Designing a minibinder for a carboxymuconolactone decarboxylase family protein

The target is a carboxymuconolactone decarboxylase family protein from Actinomycetota.

Target sequence: MPTPTVPDEPWIATVAPADATGLLAEAYQRQIDAIGEVTALTQSGSLYPELVDQRLRLYAVVDATPTRIPDHVRRVLALLTSVINGCLFCTVGHTERLVAAGLEDLADAVRRDPDGFRTGTESEDALYDYARVLVRTPGQVRREHVDRLRAAGWEDGDVLDANNLVAYYGYINRVASGLGLQREA

Starting binder: MEAKEIFEELLEEFKEYGDIEYYYEAHNILRIHKKEFSKEEYEKYEIELNKEYLKQLKKKEEQ

Predicted structure:
């Protein structure tokens, strides 16, 4: 049977880059300048150009957060969030980034067992446990979760980074999944 | 010292002692001094550092 749909097409109308004007065209151009394309995720919000503009600005701030958390741990936090939320689009994207960084085995382990995954390094495992509770049951986050992060050597700025990163990708997981964005593995 | 030389020293200390703080500091050098690396150098160093990280994790599991 042939594949009948475009895997990345959102389930609502969008404005293609060639048709964009005003604020939308400016926002699209920023992404083109940064990564050479306008992604399906970006286009999914295009019926509301201010939404696109603000999402791209938010991503830039989240990405540039001052932090001692290593890039690979931040990507694992994003992957873990995405796997728990069942966002295939986001899971594929974060997996690809980890593979490009030489960490395919790590990505495989997270996807295989998101709740049981651990590295045995307390500073990392404390972050992953914090992320799990924050994703699944945010109302069950307790001071003890943050105390454990501090005891592992993370400063308040690092805690803020982890908190924002998990929340941000929780938001993006819902955007992508709720509008039918898909990527083949 | 140049960022490349500092990174290489931290990587060698990480290989020798396996202390996660060397790994974190090496990544911090890559992040803070990103513009001092070519794209190719950055990617190569990131992969090399992360491969060592995986090796150190396997050593800990064998203990």
């Amino acid at each position: 049977m042939p594949t009948p749909t475009v895997p990345d097409e959102p389930w609502i109308a969008t404005v293609a880059p060639a048709d964009a004007t005003g604020l939308l065209a400016e926002a699209y151009q920023r992404q083109i300048d940064a990564i050479g394309e306008v992604t399906a995720l970006t286009q999914s919000g295009s019926l509301y150009p201010e939404l696109v503009d603000q999402r791209l600005r938010l991503y830039a701030v989240v990405d540039a957060t001052p932090t001692r958390i290593p890039d690979h741990v931040r990507r694992v936090l994003a992957l873990l969030t995405s796997v728990i939320n069942g966002c295939l689009f986001c899971t594929v994207g974060h997996t690809e980034r980890l593979v490009a960084a030489g960490l395919e085995d790590l990505a495989d382990a997270v996807r295989r067992d998101p709740d049981g995954f651990r590295t045995g390094t307390e500073s990392e495992d404390a972050l992953y446990d914090y992320a799990r509770v924050l994703v699944r049951t945010p109302g069950q986050v307790r001071r003890e979760h943050v105390d454990r992060l501090r005891a592992a050597g993370w400063e308040d700025g690092d805690v803020l980074d982890a908190n924002n990163l998990v929340a941000y990708y929780g938001y993006i997981n819902r955007v992508a999944s709720g509008l039918g964005l898909q990527r083949e593995a | 010292m140049e960022a490349k030389e500092i990174f290489e020293e931290l990587l060698e200390e990480f290989k020798e002692y396996g202390d996660i703080e060397y790994y974190y500091e090496a990544h911090n050098i890559l992040r803070i001094h990103k513009k001092e690396f070519s794209k190719e150098e950055y990617e190569k160093y990131e992969i090399e550092l992360n491969k060592e990280y995986l090796k150190q994790l396997k050593k800990k599991e064998e203990q």

Every structure and every effect on binding described here is computed, not measured.

Round 1. The binder takes valine in place of Ile20 (helix 2), and tyrosine, alanine and isoleucine in place of Glu46, Ile47 and Tyr53 (helix 3). Ile20 rests on target Thr121, Glu46 and Ile47 on target Ala101, and Tyr53 on target His72 and Glu124, hydrogen-bonding to the latter. Do these replacements compromise binding? Prediction: Yes, severely. No reliable binding arrangement emerges. Losing the tyrosine's ring and hydroxyl may matter, but no replacement is tested alone. The starting binder remains the working design.

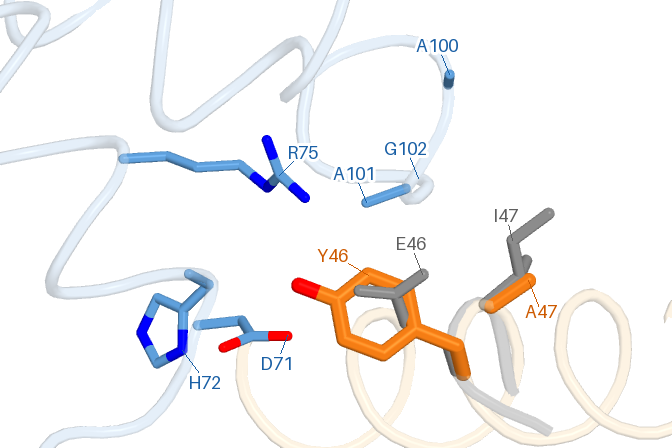
Tyrosine in place of Glu46 and alanine in place of Ile47, overlaid on the earlier pose near target Asp71 and Ala101, with old side chains gray, new ones orange and target residues blue. Here and below, any dashes link polar atoms that lie close in one sampled model; the text counts only contacts that most of the models share.

Round 2. Binder Tyr23, in helix 2, packs against and hydrogen-bonds to target His72, while Glu46 lies near target Asp71. Does asparagine in place of Tyr23, with valine in place of Glu46, help or hurt? Prediction: It helps greatly. Asn23 only grazes the target and Val46 makes no lasting contact, but binder His27 takes over both interactions with His72. Removing an acid near Asp71 probably also eases repulsion. Both replacements enter the working design.

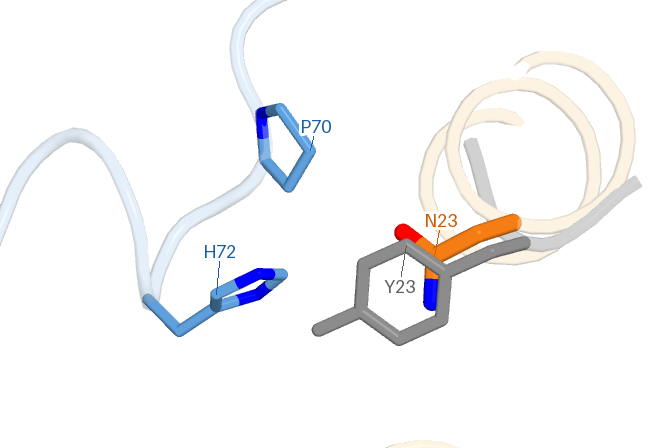
Asparagine in place of Tyr23, with target Pro70 and His72.

Round 3. Binder Glu21, in helix 2, forms a salt bridge with target Arg68, and Tyr53 still meets target His72 and Glu124. In your opinion, does asparagine in place of Glu21, with tryptophan in place of Tyr53, push affinity up or down? Prediction: Far down. The binder has no dependable pose. Tryptophan is bulkier and lacks tyrosine's hydroxyl, so it may fit poorly, though the salt bridge is removed too. Neither replacement is kept.

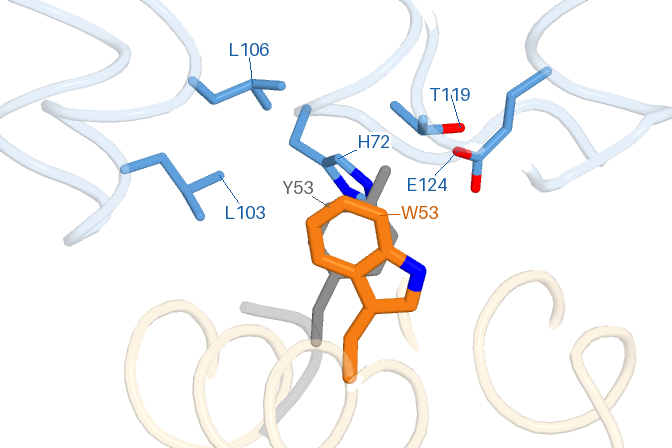
Tryptophan in place of Tyr53, with target His72, Leu106 and Glu124.

Round 4. In helix 2, binder Glu21 pairs with target Arg68 and Asn28 brushes target Thr67. Would lysine in place of Glu21 and glutamine in place of Asn28 tighten or loosen the grip? Prediction: Tighten it. Lys21 makes no steady contact, while Gln28 packs against Arg68, perhaps thanks to its longer reach. Binder Tyr24 stops packing on target Ser123 and gains a hydrogen bond to target Glu124. The salt bridge seems dispensable, which casts suspicion on round 3's tryptophan. Both replacements join the working design.

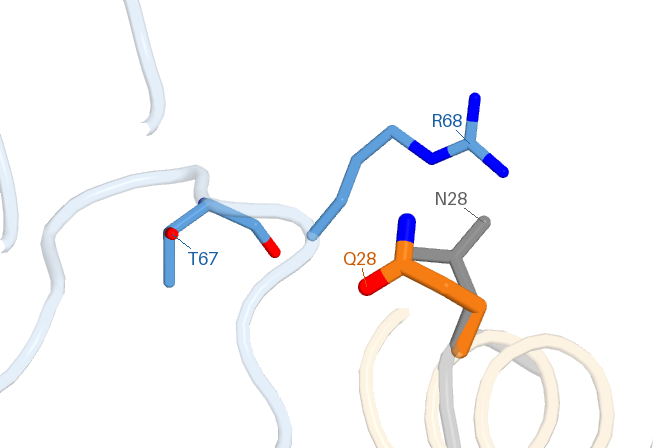
Glutamine in place of Asn28, with target Thr67 and Arg68.

Round 5. The binder takes serine in place of Asn23, leucine in place of both Asn50 and Tyr53, and glutamate in place of Leu54. Asn23 skims target Pro70 and His72. In helix 3, Asn50 hydrogen-bonds to the backbone of target Ala101, Asn50 and Leu54 lean on target Leu103, and Tyr53 bonds to target Glu124. Tell me if binding suffers. Prediction: Yes, badly. No convincing complex forms. Leucine side chains cannot make those hydrogen bonds, and glutamate is a poor partner for Leu103, so several causes are plausible. The working design stands.

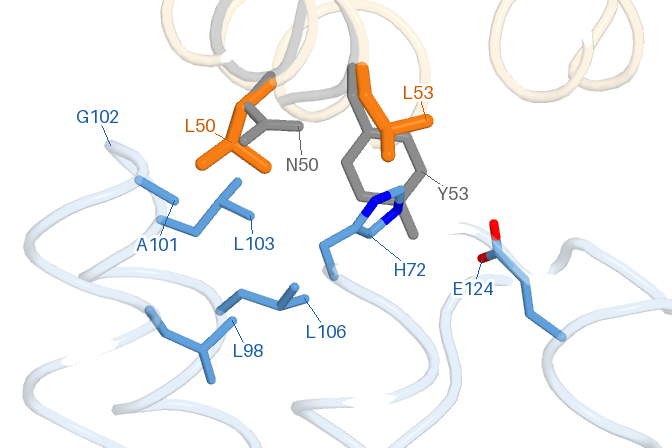
Leucine in place of Asn50 and Tyr53, overlaid on the earlier pose near target Ala101, Leu103 and Glu124.

Round 6. Binder Gln28 lies against target Arg68, and Ile47 against target Ala101. Do alanine in place of Gln28 and tyrosine in place of Ile47 help or hurt? Prediction: They hurt greatly. Ala28 still touches Arg68, Tyr47 spreads over target Ala100, Ala101 and Gly102, and binder Arg31 gains bonds to target Asp63 and Asp71. However, binder His27 loses its hold on target His72. The large ring may shift the binder, although the alanine could also contribute. Both are dropped.

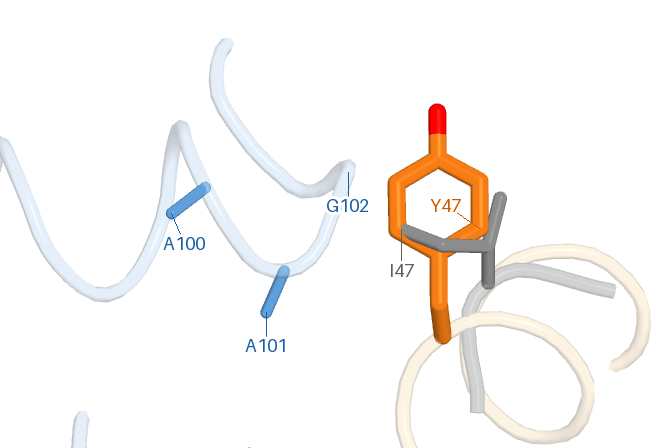
Tyrosine in place of Ile47, with target Ala100, Ala101 and Gly102.

Round 7. In helix 3, binder Val46 lightly touches target Ala101, as Lys58 does target Asp105. Which way do you think alanine in place of Val46 and glutamate in place of Lys58 move affinity? Prediction: Down. Ala46 makes no steady contact, and Glu58 puts a negative charge beside Asp105. Repulsion is a likely cause, which a new salt bridge from binder Arg31 to target Asp71 apparently fails to offset. The working design is unchanged.

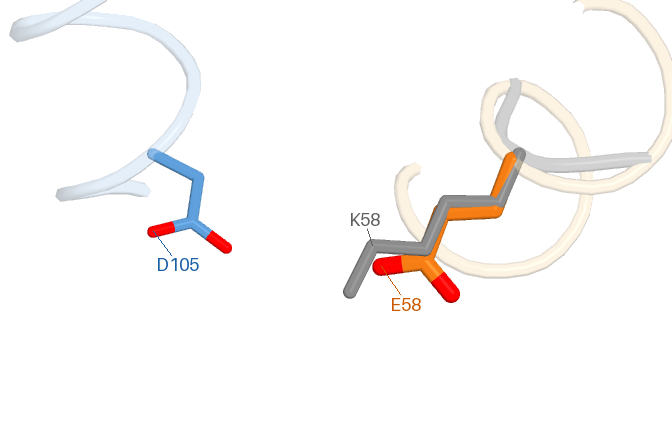
Glutamate in place of Lys58, with target Asp105.

Round 8. In helix 2, binder Ile20 packs on target Thr121, and Arg31 grazes the target loop from Thr65 to Thr67. Would histidine in place of each tighten or loosen the grip? Prediction: Loosen it considerably. His20 keeps the packing and adds a hydrogen bond to Thr121, while His31 still brushes Thr65 and Pro66. These contacts do not explain the loss. Neither histidine is kept.

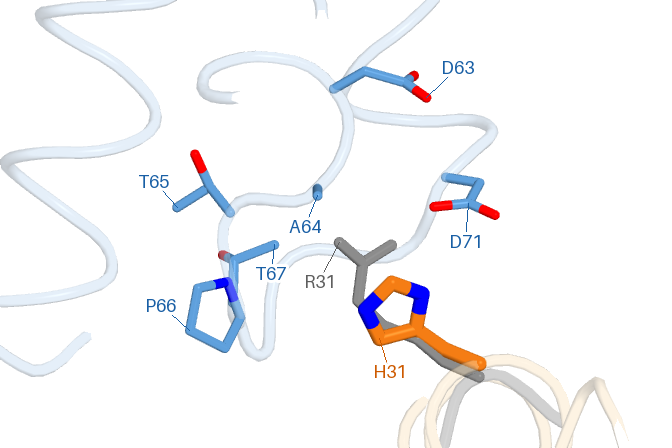
Histidine in place of Arg31, with target Thr65, Pro66 and Thr67.

Round 9. In helix 3, binder Tyr53 sits against target His72 and Glu124, and Lys60 hydrogen-bonds to target Thr121. Tell me if tryptophan in place of Tyr53, with glycine in place of Lys60, compromises binding. Prediction: Yes, heavily. The pose becomes unreliable, as with the previous Trp53 variant. That again suggests a need for tyrosine, though glycine also removes a bonding side chain and tends to destabilize helices. Both are discarded.

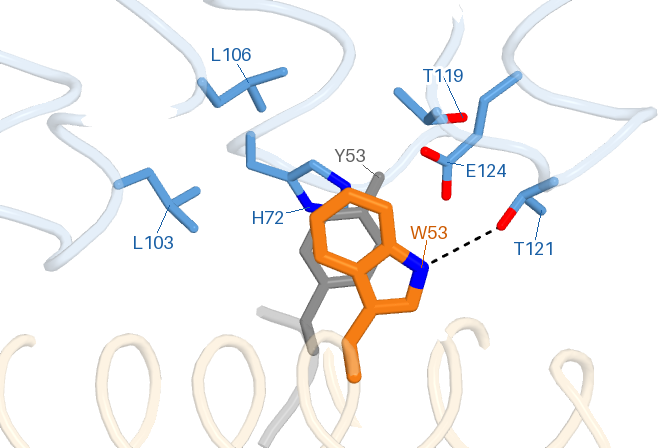
Tryptophan in place of Tyr53, with target His72, Thr121 and Glu124.

Round 10. The binder takes threonine in place of Tyr17 (helix 1), aspartate in place of His27 (helix 2), and lysine and valine in place of Glu43 and Ile47 (helix 3). Tyr17 and Glu43 have no steady partners. His27 packs on target Pro70 and His72, bonding to the latter, and Ile47 touches target Ala101. Does this help or hurt? Prediction: It helps. Asp27 stays on Pro70 and hydrogen-bonds to the backbone of target Asp71, while Val47 keeps Ala101. Thr17 and Lys43 remain uninvolved. Binder Arg31 gains a bond to the backbone of target Ile69, and Tyr24 packs on target Glu124. The backbone bonds may anchor helix 2, though credit cannot be divided. All four replacements enter the working design.

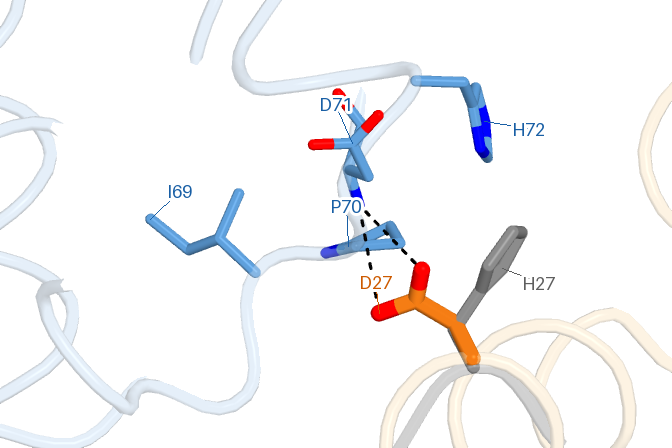
Aspartate in place of His27, with target Pro70, Asp71 and His72.

Round 11. Binder Asp27 bonds to the backbone of target Asp71, and Leu57, in helix 3, rests on target Thr119. Do you expect isoleucine in place of Asp27 and histidine in place of Leu57 to raise or lower affinity? Prediction: Lower it sharply. Ile27 packs on target Pro70 but cannot make the backbone bond, a plausible cause. His57 keeps its packing and bonds to the Thr119 backbone, and binder Arg31 pairs with Asp71, apparently without compensating. The working design stands.

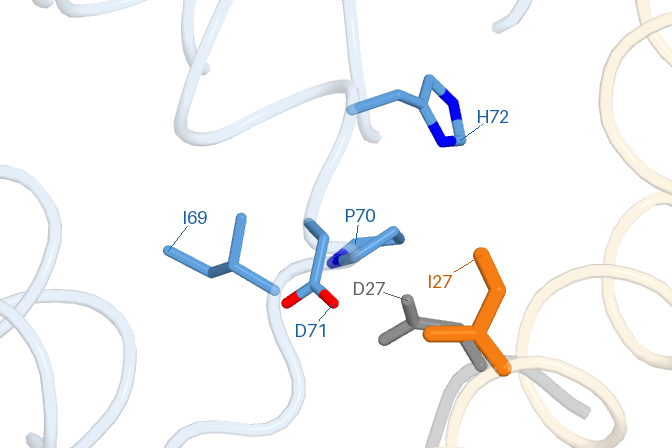
Isoleucine in place of Asp27, with target Pro70 and Asp71.

Round 12. Binder Ile32 and His33, in helix 2, make no lasting contact with the target. Would phenylalanine in place of Ile32 and arginine in place of His33 tighten or loosen the grip? Prediction: Neither, likely. Phe32 reaches target Pro66, while Arg33 finds no steady partner. Aromatic rings often pack well on proline, but this contact may be too peripheral to matter. Neither replacement is adopted.

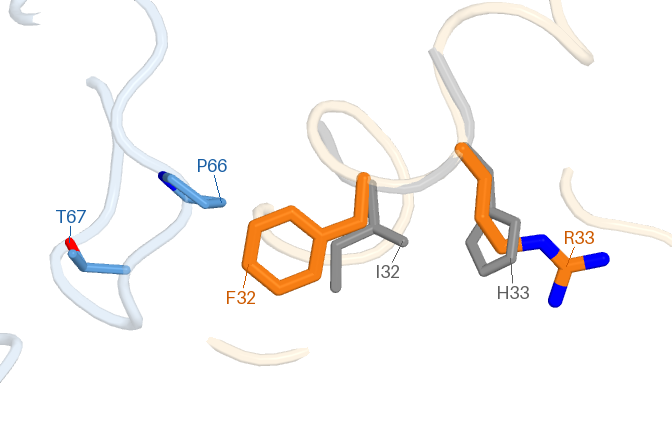
Phenylalanine in place of Ile32 and arginine in place of His33, with target Pro66 and Thr67.

Round 13. Binder Phe14, in helix 1, has no steady target contact, and neither does Ile32. Tell me if tyrosine in place of Phe14, with phenylalanine in place of Ile32, compromises binding. Prediction: No, binding stays about the same. Tyr14 remains uninvolved, Phe32 again meets target Pro66, and binder Tyr24 stops packing on target Glu124. Reaching Pro66 again seems to offer little, and the working design is unchanged.

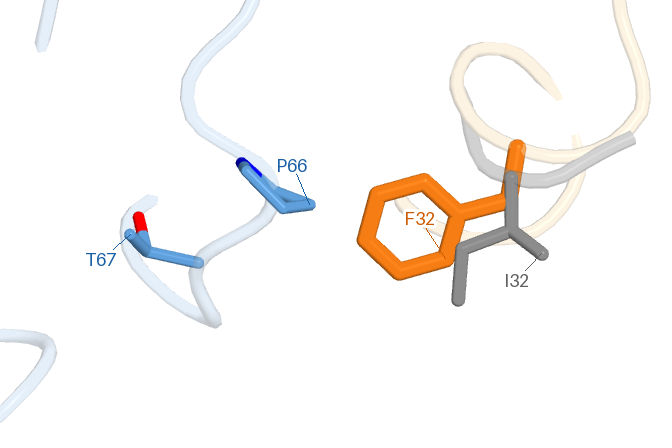
Phenylalanine in place of Ile32, with target Pro66 and Thr67.

Round 14. Binder Asn50 and Leu54 both pack on target Leu103, and Asn50 bonds to the backbone of target Ala101. Do leucine in place of Asn50 and isoleucine in place of Leu54 help or hurt? Prediction: They hurt greatly. No trustworthy pose is found. Leucine may leave the backbone without its polar partner, although isoleucine's different branching could also disturb packing. Both are dropped.

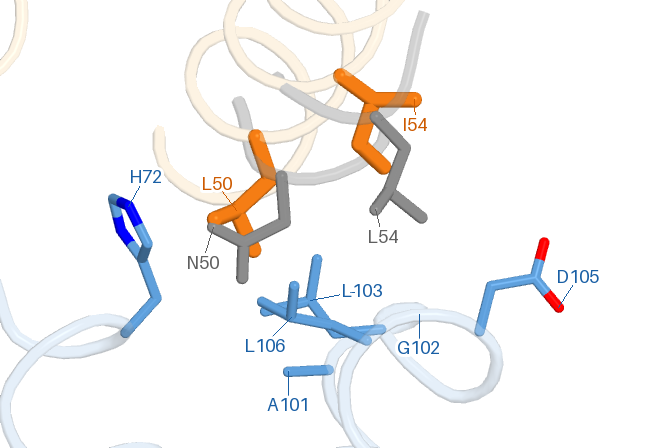
Leucine in place of Asn50 and isoleucine in place of Leu54, with target Ala101 and Leu103.

Round 15. Binder Arg31 hydrogen-bonds to the backbone of target Thr67 and Ile69, and Asn50 to that of target Ala101. What is your view: does glutamine in place of each push affinity up or down? Prediction: Far down. The binder has no well-defined placement. Glutamine can hydrogen-bond, but it is shorter than arginine, uncharged, and longer than asparagine, so it may miss the geometry at either site. Neither replacement is kept.

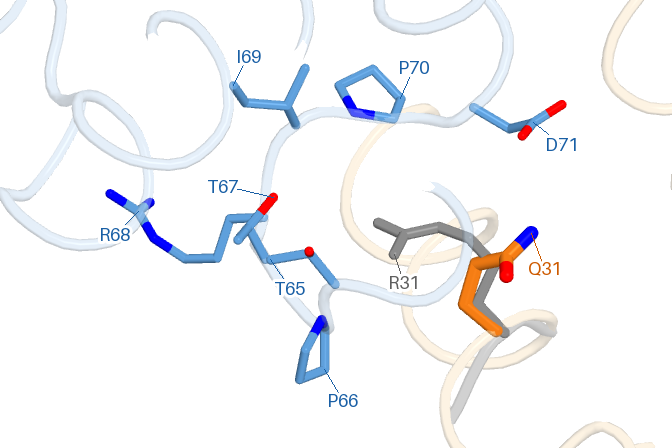
Glutamine in place of Arg31, overlaid on the earlier pose near target Thr67 and Ile69.

The best design overall comes from round 10 and carries the replacements of rounds 2, 4 and 10. It is predicted to bind far better than the starting binder, with a confidently modelled interface.

Final binder: MEAKEIFEELLEEFKETGDIKYNYEADQILRIHKKEFSKEEYKKYVVELNKEYLKQLKKKEEQ

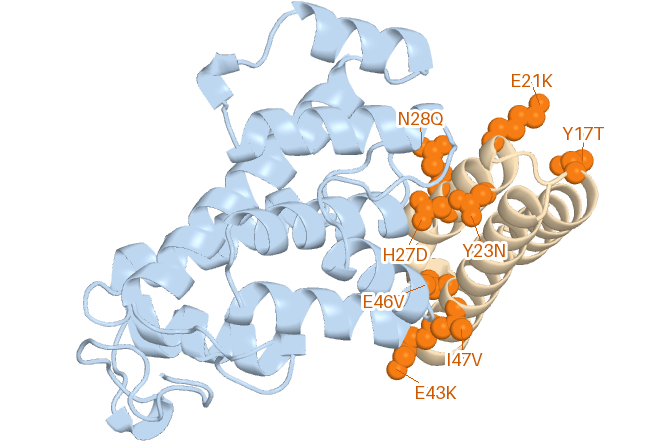
The final complex, with the target pale blue, the binder pale orange and side chains that differ from the start as orange spheres.

The predictions favor a binder that meets this target with helices 2 and 3, though these preferences are inferred from combined replacements. On helix 2, they favor Asp27 and the long, positive Arg31 bonding to the target backbone at Thr67, Ile69 and Asp71, with Gln28 against target Arg68 and nonpolar Ile20 on target Thr121. Tyr24, never varied, packs on target Pro70 and Trp154 and bonds to target Ser123 and Glu124.

On helix 3, they favor the short amide of Asn50 at the backbone of target Ala101, and Tyr53 with its ring against target His72 and Leu106 and a hydrogen bond to target Glu124. Every variant altering either residue loses a reliable pose. Medium-sized nonpolar residues suit binder positions 47, 54 and 57, facing target Ala101, Leu103 and Thr119. Binder Lys58 pairs with target Asp105, and Lys60 bonds to target Thr119 and Thr121.

The predictions disfavor acids at binder positions 46 and 58, a large ring at 47, and nonpolar residues at 27 or 50. Extra contacts alone, such as reaching target Pro66, bring no assured gain in predicted binding.